User: How can a small helical binder hold a site where nonpolar side chains lie among charged ones, along a helix and its neighboring loops? The target is a Ca2+-binding EF-hand superfamily protein from Crossiella.

Target: MTMLSALQRENIGALFDVFDHSGLGRIEWADMERIALTVIARLGMTVDDPKCVLYLQAYRRWWAQLQHDAGHGDIGLVDRPSFISAFEKGMMAEPGYLDRVLSVGLTAFDAADTDGDEVLDEEELVTLYVASGLPKEGATALFQQIDTDGDGKISRQEWLAASRETYVGDDPEGVGASTLAQNWLAQT

Starting minibinder: SKYFDLLITLFSQFNTAMRSKGIDDPEKRKELMKQMKEYYEKVDKEDSEEALNELIDFIKSIQ

The predicted pose of the binder on its target:
């Protein structure tokens, strides 16, 4: 049985706080949907674009699993402790759980990649992070950490590796895990 | 923005209008989507009733 590290729990808690726009300590599907719709609007796209359909479907699949793992059944609400616990439970019990979570970000990346070359520039990626609730300064810092060769572009593979590190990394110097928590603290 | 939830409702109305009006010209669609993005961002940034009414009027012009 693998329990989340303190760093992992901190980052997952920060993710919950992004969805918990009202600060009520609980989220519902509408809270996740609002983030997804904000991203689509900021990309200048519509919900019926096939890439945006995939993005929304990825969120719906994650929400369904989250509710199942949180043990709330048909209530439709998940509080912060249950969110973190459900993430830990999903990681332990289902081999594809993390990939399902990561697919939300991958489909957002693909929607932003209008020419299909699997590369985003800084403006595009910062837009995605800001639309997802990350402060602009934090989004810029995260981009610079991922862009290790400094060419101003992030490949799909680089983005996936950094995103995975956010959830499974236990290195406090890791690009995803410590950067997310630090950037949220700078805003508070 | 204090209009966060309303912006989502208005974006949904925009998506419905684009679908129901059968706007087929790719360049017209691109322009309308760009304008929607700009109005959306203006409301979020300025957090003002004035910016909100401009967005509402824009969506009505499509409907």
């Amino acid at each position: 049985m693998t329990m989340l590290s303190a760093l992992q729990r901190e980052n997952i808690g920060a993710l919950f706080d992004v969805f918990d726009h009202s600060g009520l300590g609980r989220i519902e599907w509408a809270d996740m949907e609002r983030i997804a719709l904000t991203v689509i609007a900021r990309l200048g796209m519509t919900v019926d674009d096939p890439k945006c359909v995939l993005y929304l479907q990825a969120y719906r699949r994650w929400w369904a699993q989250l509710q199942h793992d949180a043990g709330h059944g048909d209530i439709g609400l998940v509080d912060r402790p249950s969110f973190i616990s459900a993430f830990e439970k999903g990681m332990m019990a289902e081999p594809g759980y993390l990939d399902r979570v990561l697919s939300v970000g991958l489909t957002a990346f693909d929607a932003a990649d209008t020419d299909g070359d699997e590369v985003l520039d800084e403006e595009e990626l910062v837009t995605l992070y800001v639309a997802s609730g990350l402060p602009k300064e934090g989004a810029t810092a995260l981009f610079q950490q991922i862009d290790t060769d400094g060419d101003g572009k992030i490949s799909r593979q680089e983005w996936l590796a950094a995103s995975r590190e956010t959830y499974v990394g236990d290195d406090p110097e890791g690009v995803g895990a410590s950067t997310l928590a630090q950037n949220w603290l700078a805003q508070t | 923005s204090k209009y966060f939830d309303l912006l989502i409702t208005l974006f949904s109305q925009f998506n419905t209008a684009m679908r129901s009006k059968g706007i087929d010209d790719p360049e017209k669609r691109k322009e309308l989507m760009k304008q929607m993005k700009e109005y959306y961002e203006k409301v979020d940034k300025e957090d003002s009733e004035e910016a909100l009414n401009e967005l509402i009027d824009f969506i009505k012009s499509i409907q």

Expert: It has to cover nonpolar surface while compensating polar groups for the water they lose. Every structure and binding outcome here comes from prediction rather than measurement. Each mutant is made from, and compared with, the parent, meaning the best design so far.

User: In the binder's first helix, Phe11 rests against target Leu37, Ile40 and Ala41. What does F11L do?

Expert: Computed binding goes down sharply, and no reliable bound arrangement emerges. Leucine is also nonpolar, but probably covers this patch less fully than the broad ring.

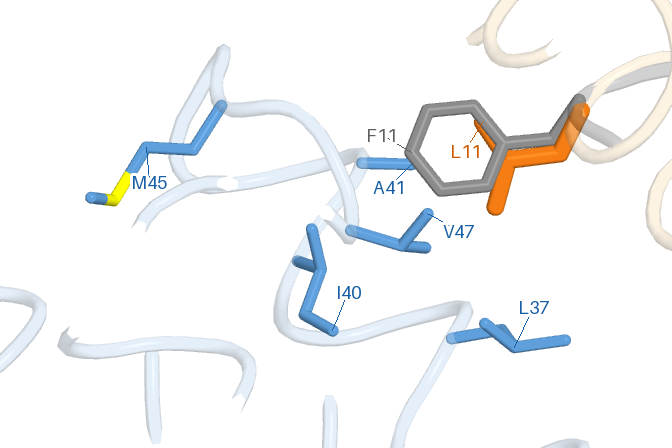
F11L overlaid on the parent's pose, with the old side chain gray, the new one orange, and target Leu37, Ile40, Ala41, Met45 and Val47 blue. In every panel, a dashed line is a polar contact in that particular model; the text follows the consensus of the predictions, so the two can differ.

User: Glu41, in the binder's second helix, only grazes target Arg42. What about E41L?

Expert: Computed binding goes up, making this the parent. Leu41 lies against Arg42, while binder Lys37 loses its contact with that residue. Arginine has a hydrocarbon stem beneath its charged tip, which may suit leucine.

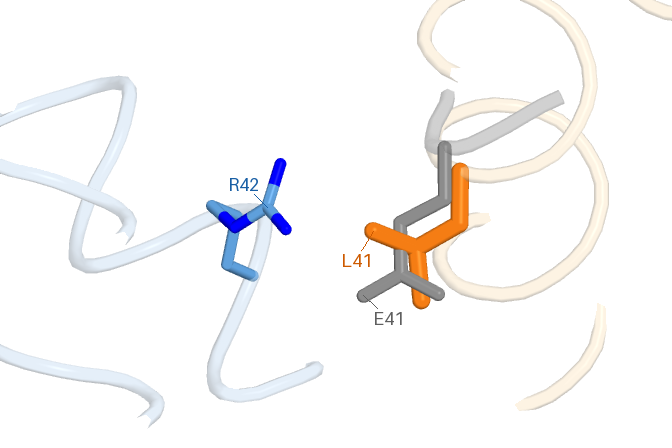
E41L beside target Arg42.

User: Binder Phe4 contacts target His21 and Arg34, while Met18, also in the first helix, has no consistent partner. How does F4A/M18L fare?

Expert: It raises computed binding greatly, and both changes join E41L in the parent. Ala4 just brushes Arg34, Leu18 just brushes target Thr46, and binder Arg29 gains a hydrogen bond to Thr46. The binder may settle differently, but neither change can be credited alone.

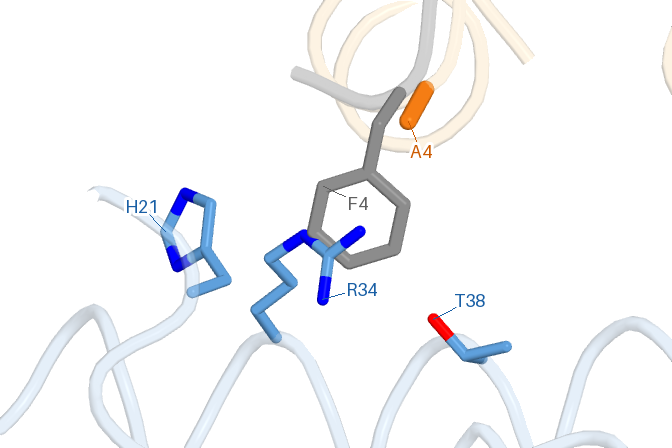
F4A with target His21, Arg34 and Thr38.

User: Asp5, in the binder's first helix, forms a salt bridge with target Arg34. What follows from D5Q?

Expert: Computed binding falls steeply, leaving the binder's placement uncertain. Glutamine can form hydrogen bonds but is neutral, so the lost charge pairing is a likely cause.

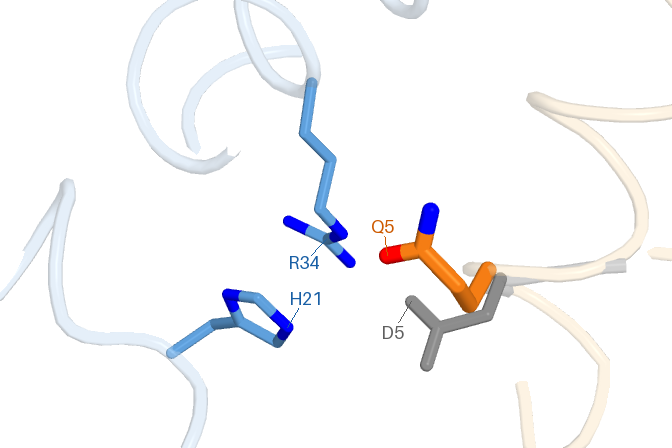
D5Q on the parent's pose, near target His21 and Arg34.

User: Further along that helix, Asn15 touches target Thr46 and Val47 and hydrogen-bonds to the Val47 backbone. And N15F?

Expert: Computed binding goes far down, with no dependable complex. Phenylalanine's side chain cannot make that hydrogen bond, and it may crowd the loop.

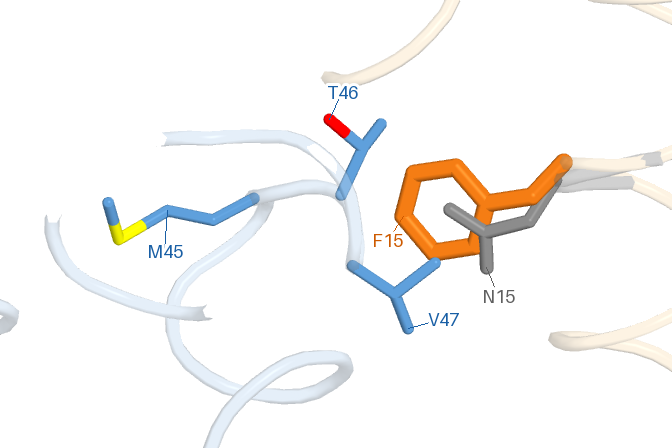
N15F on the parent's pose, beside target Met45, Thr46 and Val47.

User: What if binder Phe11, against target Leu37, Ile40 and Ala41, takes the change F11I?

Expert: There is a large drop in computed binding, and the new contacts are uncertain. Isoleucine branches close to the backbone and probably lacks the ring's reach.

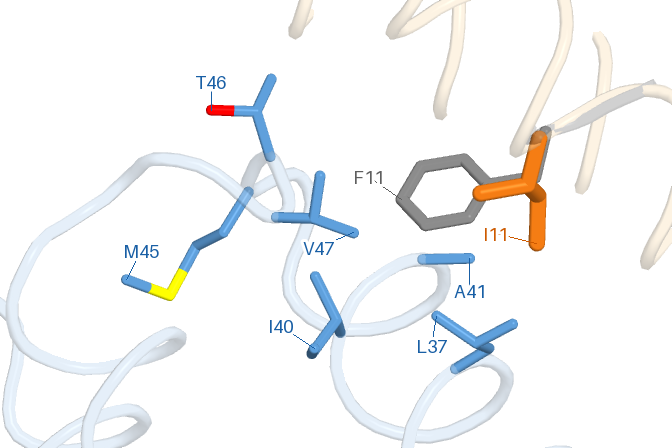
F11I on the parent's pose, facing target Leu37, Ile40, Ala41 and Met45 through Val47.

User: Lys34, in the binder's second helix, makes no lasting target contact. What about combining changes as F11I/K34E?

Expert: Computed binding again goes down heavily, without a settled pose. F11I alone does the same, so K34E offers no evident rescue, and its own effect is unknown.

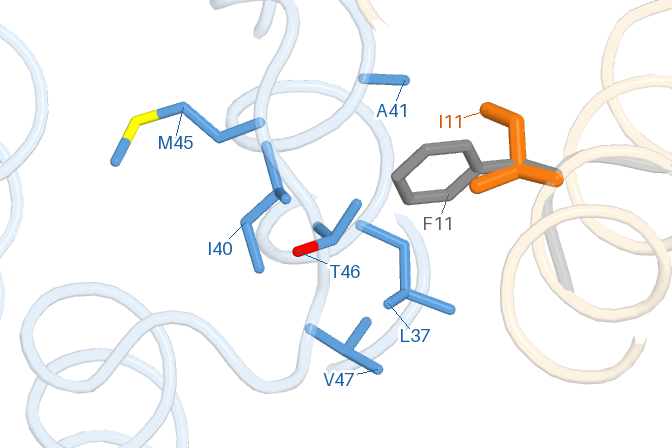
F11I from F11I/K34E on the parent's pose, near target Leu37, Ile40, Ala41 and Met45 through Val47.

User: The parent now carries F4A/M18L/E41L, with Phe11 on the same nonpolar patch. How does F11L do here?

Expert: It sends computed binding far down here too, and no trustworthy pose results. Nonpolar character alone seems insufficient at this position, where size and shape probably matter as well.

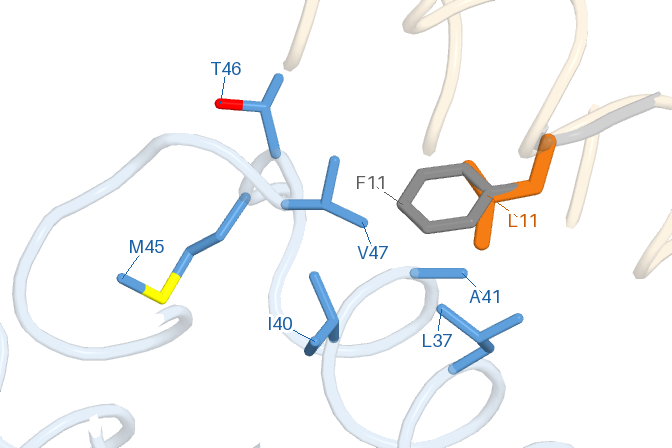
F11L on the parent's pose, among target Leu37, Ile40, Ala41 and Met45 through Val47.

User: Binder Asp5 pairs with target Arg34, and binder Asn15 bonds to the target's Val47 backbone. What does D5K/N15F give?

Expert: Much lower computed binding, with no clear docking position. Lysine would put a positive charge beside arginine, but N15F is already damaging alone, so any added cost is unclear.

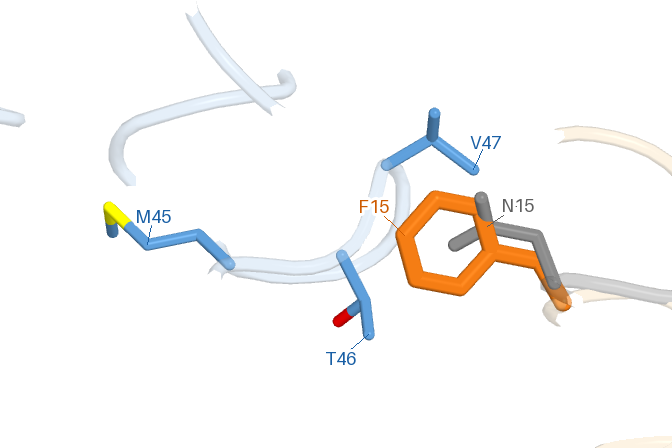
N15F from D5K/N15F on the parent's pose, with target Met45, Thr46 and Val47.

User: Arg29, in the binder's second helix, hydrogen-bonds to target Thr46 and forms a salt bridge with target Asp48. What happens with R29Y?

Expert: Computed binding drops a long way, and the complex is poorly defined. Tyrosine has no positive charge for Asp48, and its rigid ring may misplace its hydroxyl for bonding to Thr46.

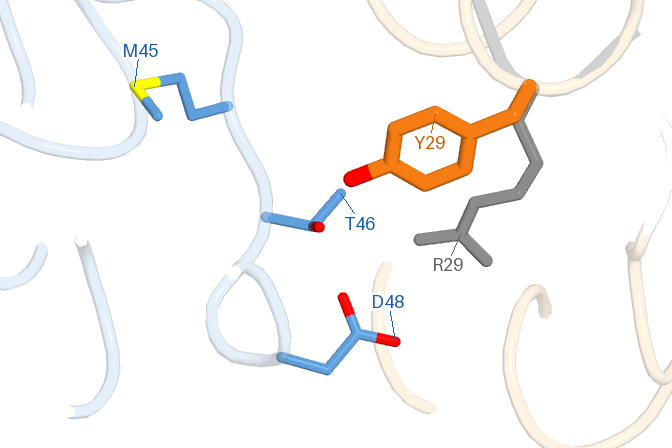
R29Y on the parent's pose, near target Met45, Thr46 and Asp48.

User: Tyr40, on that same helix, leans on target Ala41. How about Y40T?

Expert: Computed binding goes down strongly, with no reliable placement. Alanine projects very little, so threonine is probably too short to meet it.

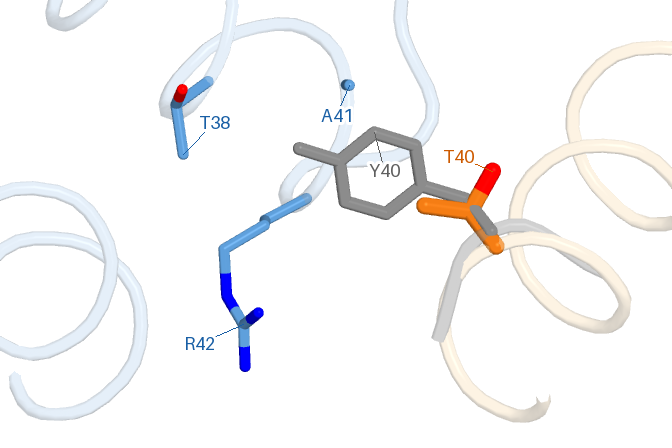
Y40T on the parent's pose, opposite target Thr38, Ala41 and Arg42.

User: Nearby, binder Lys37 lies against target Gly44, and binder Asp44 forms a salt bridge with target Arg42. What does K37E/D44L do?

Expert: The pair takes computed binding far down and leaves the pose in doubt. Leucine cannot keep the salt bridge, and glutamate may sit poorly by the backbone oxygens around Gly44. Either or both could be responsible.

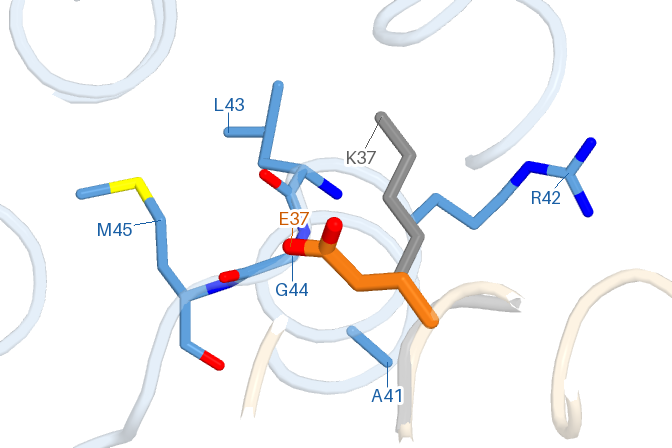
K37E from K37E/D44L on the parent's pose, beside target Ala41 through Met45.

User: Met33, in the binder's second helix, nestles against target Met45 and Thr46. And M33Y?

Expert: The fall in computed binding is large, and no new contacts can be trusted. Flexible methionine may follow the loop's contour in a way that a stiff, bulky ring cannot.

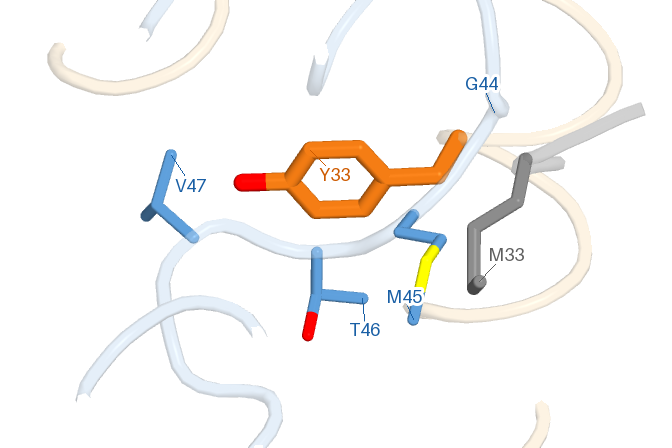
M33Y with target Gly44, Met45, Thr46 and Val47.

User: Returning to binder Tyr40 and its contact with target Ala41, what comes of Y40S?

Expert: Computed binding plunges, and the binder has no assured position. Like threonine, serine keeps a hydroxyl but loses the ring, which suggests that the ring's bulk is what counts.

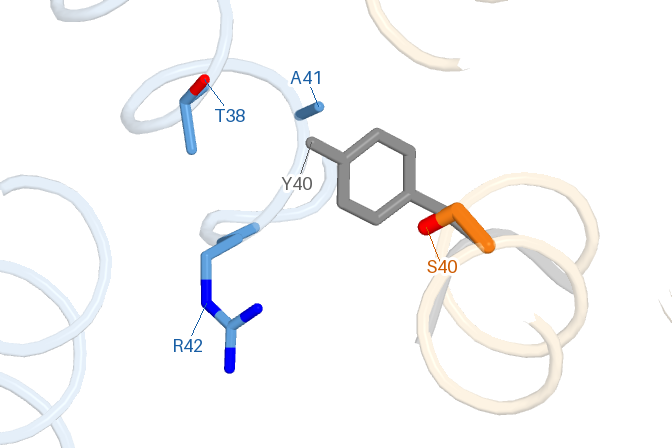
Y40S on the parent's pose, facing target Thr38, Ala41 and Arg42.

User: Binder Asn15 meets target Thr46 and Val47, while Asn53, in the binder's third helix, has no regular target contact. How does N15S/N53K compare?

Expert: Computed binding is far below the parent's, without a convincing complex. Serine may be too short to reach the Val47 backbone, though a contribution from N53K cannot be excluded.

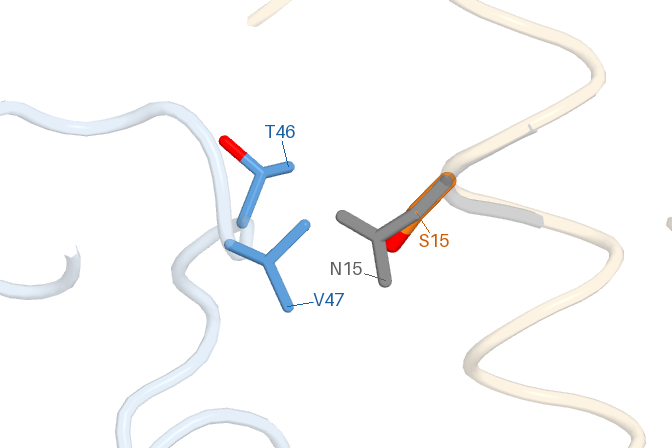
N15S from N15S/N53K on the parent's pose, beside target Thr46 and Val47.

User: Ser12, in the binder's first helix, only skims target Leu37. What does S12K do?

Expert: Computed binding goes up, and this mutant becomes the parent. Lys12 forms a salt bridge with target Glu33 and lies along Leu37. Lysine probably suits the spot because its stem covers nonpolar surface while its tip reaches the acid.

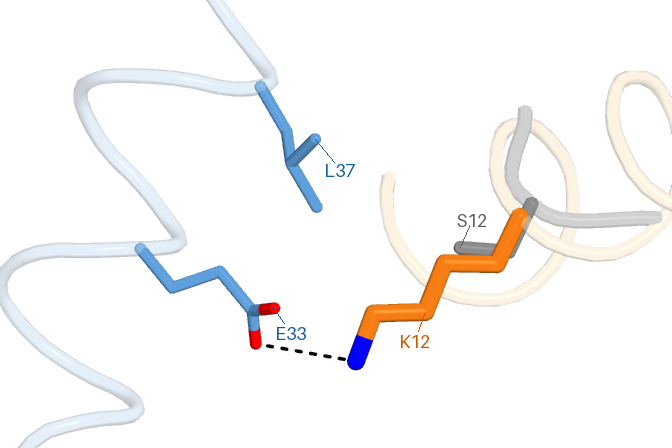
S12K with target Glu33 and Leu37.

User: Which design ranks highest overall?

Expert: The one carrying F4A/S12K/M18L/E41L, whose computed binding is far above that of the start and whose interface is confidently predicted.

Its sequence: SKYADLLITLFKQFNTALRSKGIDDPEKRKELMKQMKEYYLKVDKEDSEEALNELIDFIKSIQ

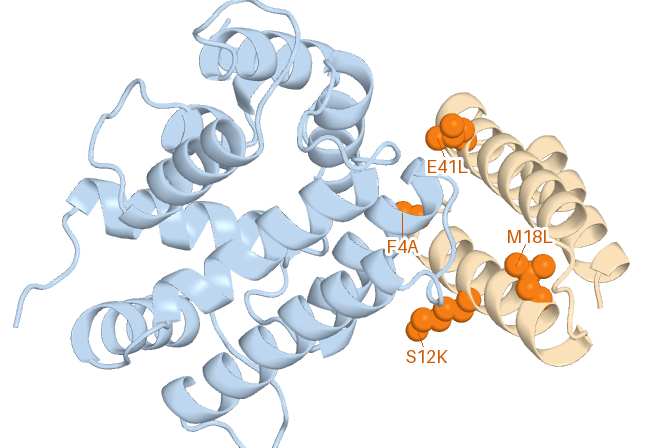
The whole final complex, with the target pale blue, the binder pale orange and the side chains that differ from the start as orange spheres.

User: What does this target want from a binder?

Expert: The predictions favor large aromatic side chains over the target's nonpolar patch, with binder Phe11 on Leu37, Ile40 and Ala41, and binder Tyr40 on Ala41. Aliphatic side chains extend the cover, with binder Ile8 on target Leu37 and Thr38, and binder Leu41 on target Arg42.

Along the target's loop, they favor binder Asn15 for its hydrogen bond to the Val47 backbone, and flexible binder Met33 against Met45 and Thr46. Complementary charges surround these contacts: binder Asp5 and Asp44 pair with target Arg34 and Arg42, and binder Lys12 and Arg29 with target Glu33 and Asp48. The individual importance of binder Ile8, Lys37 and Asp44 is untested, and Ala4 and Leu18 are supported only as a pair.

The predictions disfavor shrinking the rings at binder positions 11 and 40, putting rings at 15, 29 or 33, and removing the negative charge at 5.